Researcher: The target is restriction endonuclease subunit S: MKFGDVVRLSKARCADPLAEGYERFVGLEHLEPGDLRIRSWGNVADGVTFTSVFKPGQVLFGKRRAYQRKVAVADFTGVCSGDIYVLESQDASALLPGLLPFICQTDAFFEHAVGTSAGSLSPRTNWKSLADFEFALPPMEVNAMFCGVFRVNLLTSPTLSAAF

The starting design is a 91-residue minibinder: SDLVLRGLRIFKKDLKIMIDQIEAGVPMSEAFMLERIEAVEELVGLFEKVLAKGASEETRKEFEEVQKVAKEFLEKQRKAVEEYRRRAANQ

In silico complex, binder last:
Amino acid sequence: MKFGDVVRLSKARCADPLAEGYERFVGLEHLEPGDLRIRSWGNVADGVTFTSVFKPGQVLFGKRRAYQRKVAVADFTGVCSGDIYVLESQDASALLPGLLPFICQTDAFFEHAVGTSAGSLSPRTNWKSLADFEFALPPMEVNAMFCGVFRVNLLTSPTLSAAF
Amino acid sequence: SDLVLRGLRIFKKDLKIMIDQIEAGVPMSEAFMLERIEAVEELVGLFEKVLAKGASEETRKEFEEVQKVAKEFLEKQRKAVEEYRRRAANQ
């Protein structure tokens, strides 16, 4: 199946993050390779030009210098750099949301992102190329396992305690 | 080459984070703590099913380490639930 057939690039935007009540911003420096959580951020009150909006459960993928392997799952709402794609499953019947971050962490996905990047000094992926990435879903037990890993990862955030 | 091994490593890191939070006294609702217990118990079972179909020695060793940390987490999280219930009963 193709990545773009089951994953959506979120186009949610905000013209004035401070006026609209956003508190946190995320740039590439806040995404740690190999870590699915976002553990650091900037404060919108300190000034930021970022206009892309993200919310809990969405995947933030660093589209610049994709070889750096910057991928995380948001557990809070904020604004992020234009160098970050905000990704989500189109729906659970197309792709279980818990699988998306793990697909984005595969060697095959990064090799595709790097191999289709444009530019010489600071290579950037583009959505059209990422959407053409072909992959196969793993066996059902492995799918369930990754959904479980994703569920536990979200439960590491005490800010979700209020939702229970 | 081993997605299962990657999943185990993420799970182990998250278990350690959750243990640290319990030890630091991070406030949590009873329902949230019970959800954690259920999620961890279910995930250990899912890894057991996947590994039963075959796994590298490295993956099996990592799962044994994860089982140890999961047992520690479950013991501590269950104690935190009991303490929460005891305080609520005294209100």

How does it sit on the target?

Modeller: Every structure and binding effect here is computed rather than measured. Binder helix 1 lays L3, I10 and F11 against a hydrophobic surface that includes target F102, F146, V149 and V152. Helix 2 follows the target from E141 to F164, with binder E35, E38 and E42 forming salt bridges to target R151.

Researcher: What does K13H do in helix 1?

Modeller: K13 forms a salt bridge with target D35. The mutation is predicted to stabilize the complex, and this variant becomes the parent. H13 hydrogen-bonds to D35 and packs against it, so a compact ring may suit this target loop better than a flexible lysine.

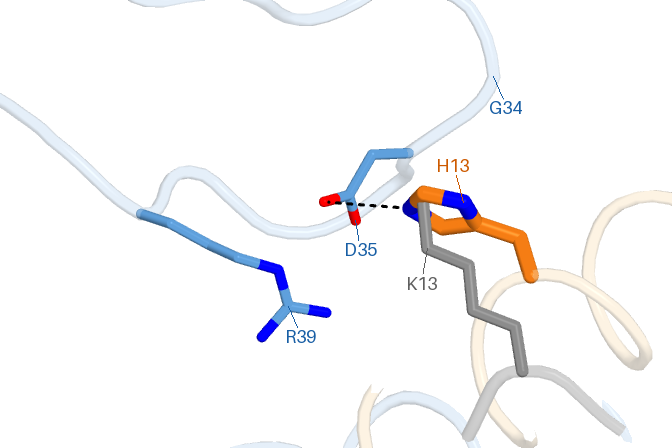
K13H near target G34, D35 and R39, with the old side chain gray, the new one orange and target residues blue. The close-ups each come from a single predicted structure, whose polar contacts are dashed; the discussion ignores those that don't recur across predictions.

Researcher: And L3H+R36L, one in each interface helix?

Modeller: L3 nestles among target F102, T106, P138 and F146, while R36 hydrogen-bonds to the backbone of target L155. Computed binding goes down sharply, so the parent stays. H3 keeps only T106 and F146, and the new leucine touches L155 without the hydrogen bond. A polar ring in a greasy patch or the lost bond could each be responsible.

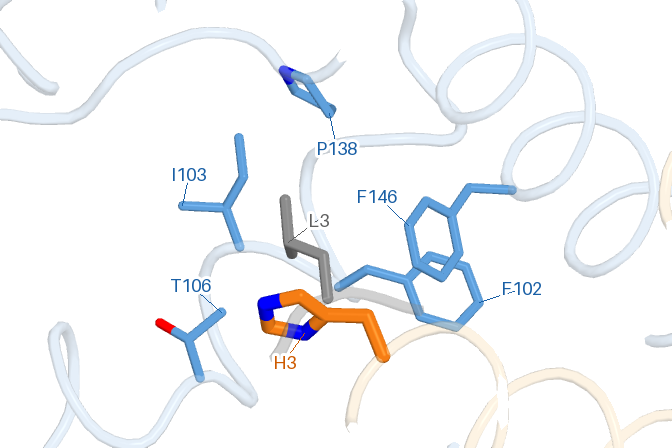
L3H with target F102, I103, T106, P138 and F146.

Researcher: What about A31V, early in helix 2?

Modeller: A31 rests against target F164. Computed binding is essentially unchanged, and the mutation is not kept. Valine finds no lasting contact, suggesting that this edge contributes little.

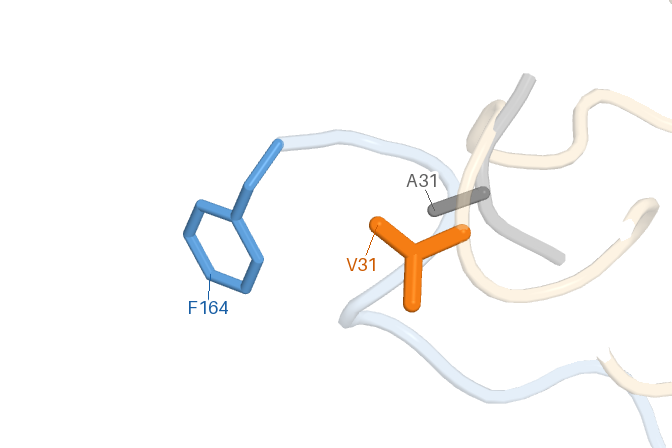
A31V beside target F164.

Researcher: How does E38T fare, further along that helix?

Modeller: E38 pairs with target R151. The variant is predicted to be about as stable as the parent, which stays. Threonine only grazes R151, but binder E35 and E42 probably satisfy that charge already.

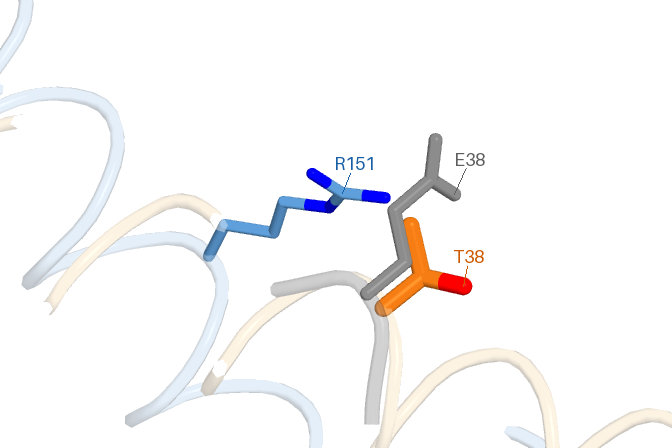
E38T beside target R151.

Researcher: And A31M?

Modeller: Again the alanine starts against target F164. Computed binding holds level, and alanine is retained. Methionine, like valine, makes no stable contact, so extra length seems to offer nothing.

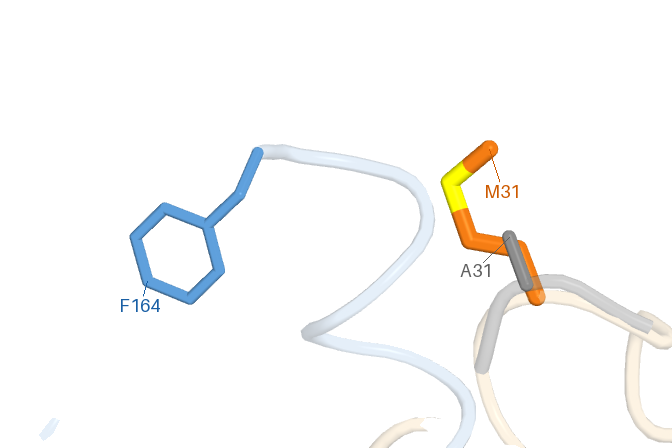
A31M beside target F164.

Researcher: What happens with D14H in helix 1?

Modeller: D14 forms a salt bridge with target R39, hydrogen-bonds to target N153 and touches T156, though it lies near the target's negative D35. The mutation is predicted to destabilize the complex and is dropped. Histidine preserves the N153 and T156 contacts but loses the salt bridge, and neighbouring binder I10 and H13 lose some packing. Those losses may outweigh any relief from repulsion.

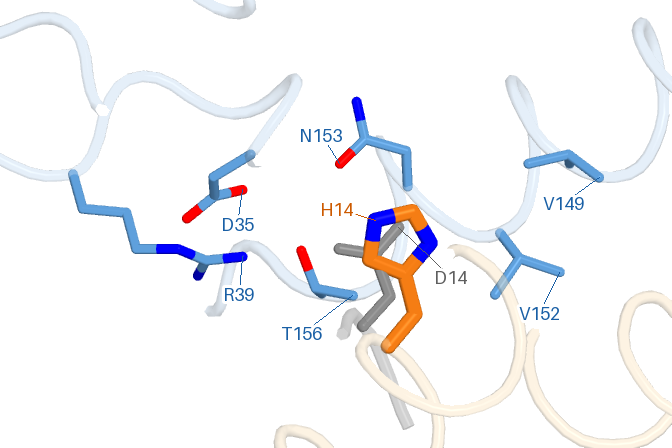
D14H with target D35, R39, N153 and T156.

Researcher: What about L43N+L46D in helix 2?

Modeller: L43 lies against target M145, G148, V149 and V152, and L46 against target A144 and M145. Computed binding goes up, and both mutations enter the parent. N43 hydrogen-bonds to the backbone of M145 and V149 while still packing against G148 and V149; D46 touches M145. The tiny G148 may leave the target backbone accessible to a short amide, although neither mutation can be credited separately.

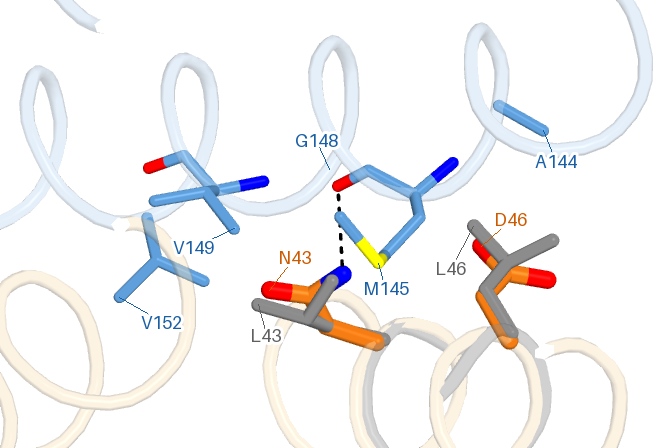
L43N+L46D with target A144, M145, G148, V149 and V152.

Researcher: And S29D, in the loop between those helices?

Modeller: In this parent, S29 has no persistent target contact. Computed binding hardly moves, so serine stays. Aspartate finds no partner either, which probably explains the result.

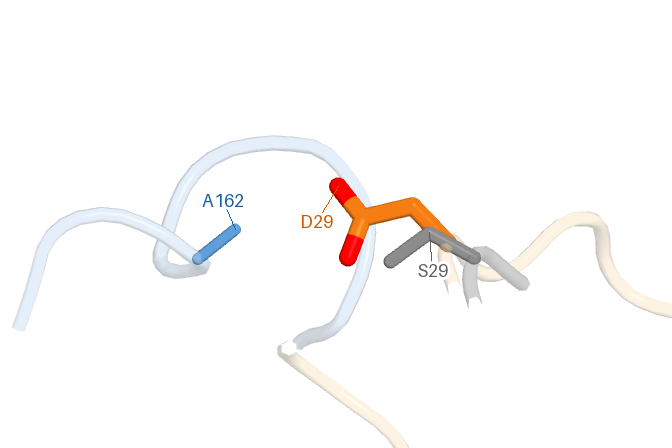
S29D near target A162.

Researcher: What does P27V do in the same loop?

Modeller: P27 sits clear of the target. The mutation is predicted neither to stabilize nor to destabilize the complex, and is left behind. Valine also stays clear, and a hydrogen bond gained between binder S29 and target S161 brings no evident benefit.

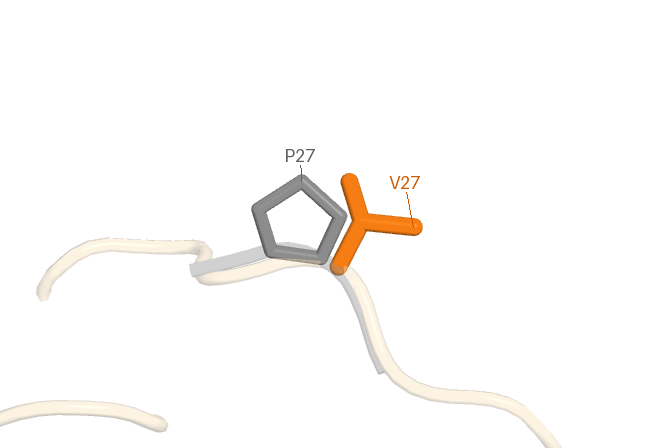
P27V, with no target residue near enough to draw.

Researcher: How about E38Q?

Modeller: This replaces the glutamate paired with target R151. Computed binding stays about the same, and E38 remains. Glutamine, like threonine, scarcely reaches R151, again suggesting that this particular salt bridge is dispensable.

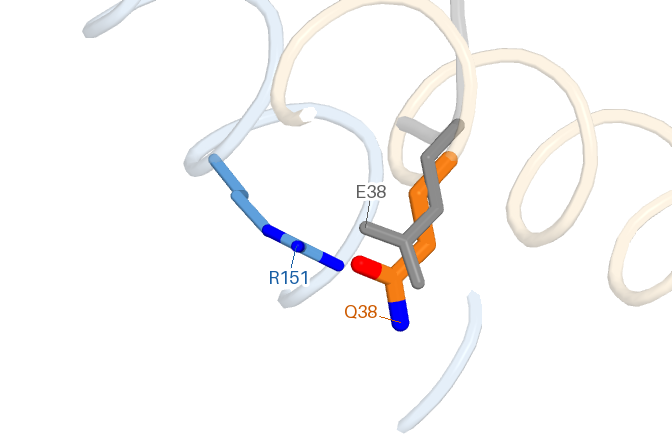
E38Q beside target R151.

Researcher: What comes of I10Y+D46V?

Modeller: I10, in helix 1, fits among target G34, L36, F102 and V149, while D46 touches target M145. The pair is predicted to destabilize the complex severely and is discarded. Tyrosine reaches target D35 and hydrogen-bonds to target Q105 but leaves V149. Valine touches target A144 and M145, and binder N43 loses its bonds to the target backbone. The bulky ring may shift how the helices sit, though valine could also contribute.

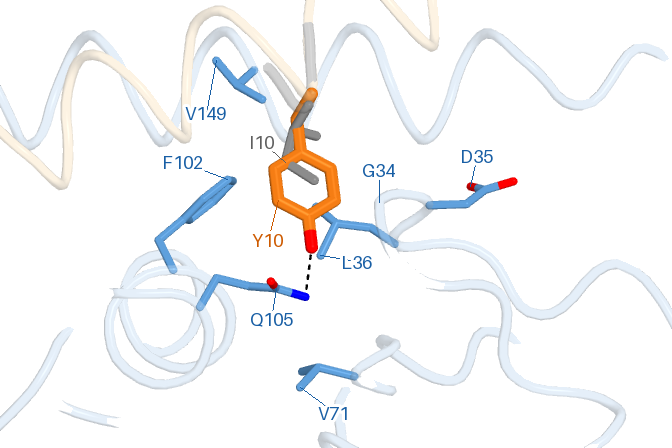
I10Y with target G34, D35, L36, F102, Q105 and V149.

Researcher: And R6A in helix 1?

Modeller: R6 contacts target Q105 and T106 and forms a salt bridge with target D107, close to the target's positive R69. Computed binding goes up greatly, making this the parent. Alanine retains the Q105 and T106 contacts, while binder R9 takes over the bridge. Relief of crowding or repulsion is plausible, but the contacts explain this only partly: R9 now approaches R69 too, binder H13 loses its hydrogen bond to target D35, and binder D14 its bridge to target R39.

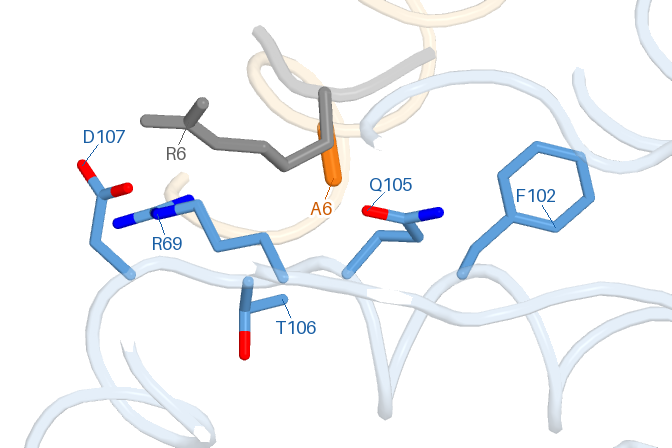
R6A with target R69, F102, Q105, T106 and D107.

Researcher: What about Q21Y+E35P?

Modeller: Q21, in helix 1, hydrogen-bonds to the backbone of target T156 and touches target P158. E35, in helix 2, pairs with target R151 and lies against target L155. Together the mutations send computed binding down, and neither is kept. Tyrosine packs along T156 to P158 without the hydrogen bond, and proline only brushes R151 and L155. Either lost polar interaction could matter, as could proline's tendency to disrupt helices.

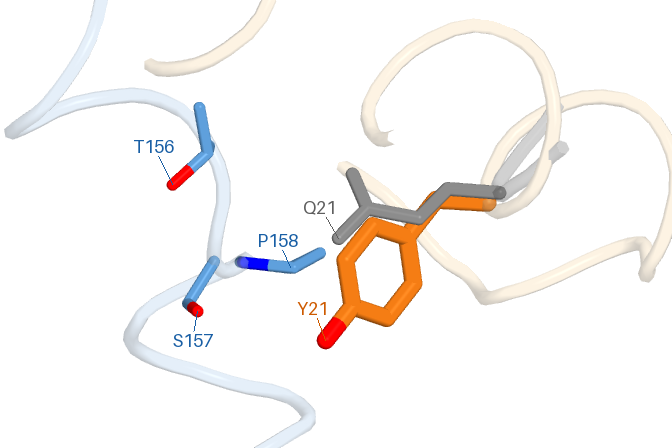
Q21Y with target T156, S157 and P158.

Researcher: How does D2E+V26G compare?

Modeller: D2, at the start of helix 1, touches target T106 and bonds to the backbone of target A108, near the target's negative D107. V26, in the loop, rests on target P158. There is no appreciable change in computed binding, so the parent stands. E2 keeps the backbone bond, while G26 loses P158, a contact that may be minor or compensated.

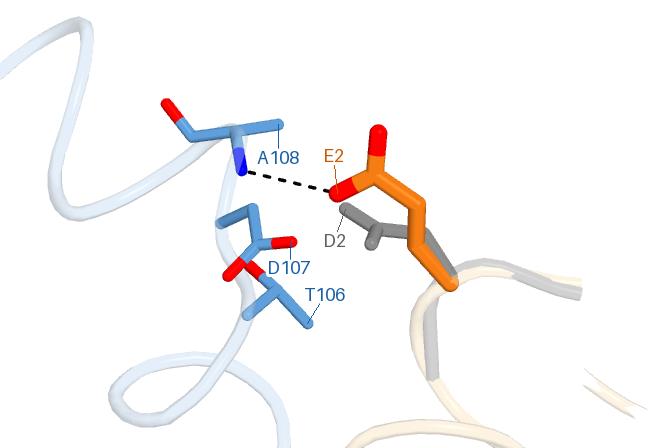
D2E with target T106, D107 and A108.

Researcher: And S29T+D46E?

Modeller: S29 now bonds to the backbone of target S161, and D46 touches target M145. Predicted stability is much the same, and the pair is not adopted. Threonine loses the loop contact, while glutamate adds packing against target A144. Binder N43 also loses its bond to M145, so these small gains and losses may balance.

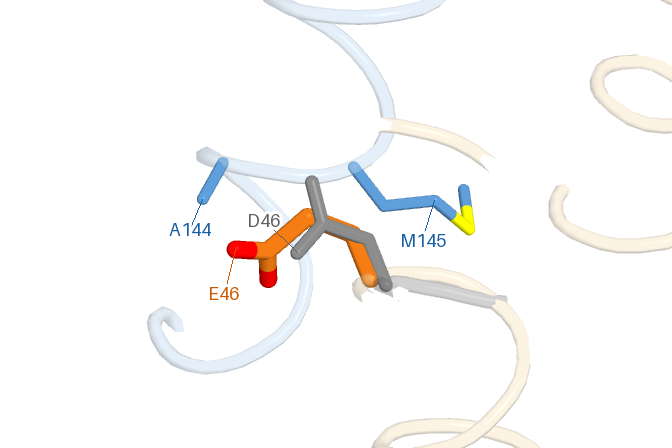
D46E with target A144 and M145.

Researcher: What does D2E do alone?

Modeller: D2 again starts against target T106, bonded to the backbone of target A108. Computed binding stays level, and aspartate is retained. Glutamate adds packing against A108 and a bond to the backbone of target D107, yet either acid seems adequate. This also suggests that V26G costs little.

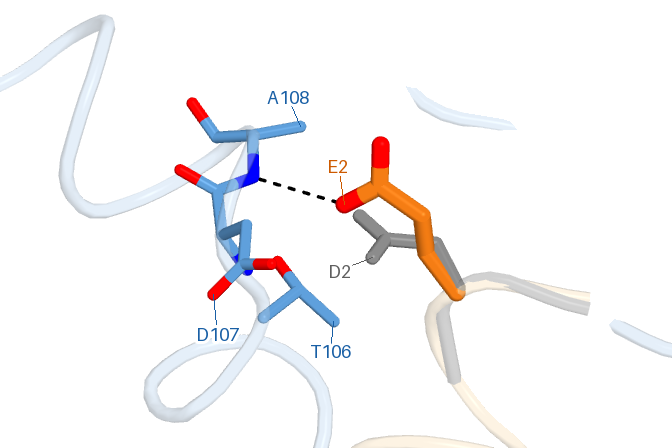
D2E beside target T106, D107 and A108.

Researcher: Which design comes out best overall?

Modeller: The one carrying R6A+K13H+L43N+L46D, with computed binding far above the start: SDLVLAGLRIFKHDLKIMIDQIEAGVPMSEAFMLERIEAVEENVGDFEKVLAKGASEETRKEFEEVQKVAKEFLEKQRKAVEEYRRRAANQ

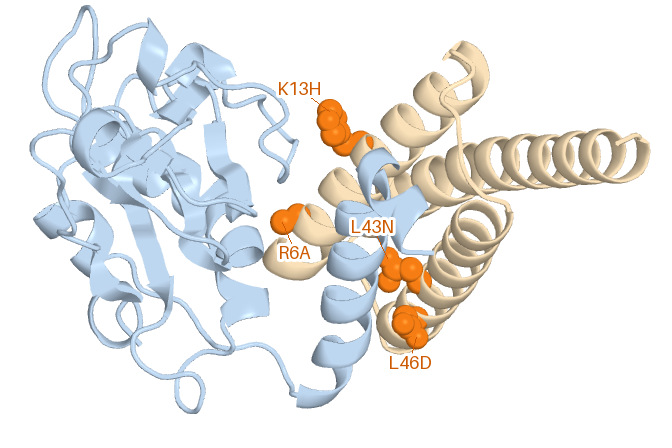
The final complex, with the target pale blue, the binder pale orange and side chains that differ from the start as orange spheres.

Researcher: So what does this target want from a binder?

Modeller: The predictions favor aliphatic side chains at binder positions 3 and 10, against the patch around target F102, F146 and V149. They prefer a small residue at 6, histidine at 13 beside target D35, and aspartate over histidine at 14. On helix 2 they favor N43 and D46 together, with the amide reaching the target backbone, and acids facing target R151, although binder E38 is replaceable.

Binder positions 2, 26, 27, 29 and 31 tolerate the substitutions tried. The predictions argue for keeping the backbone-bonding side chains of binder Q21 and R36, and for avoiding a polar ring at 3, a bulky aromatic at 10 and proline at 35, though each of these cautions rests on paired mutations.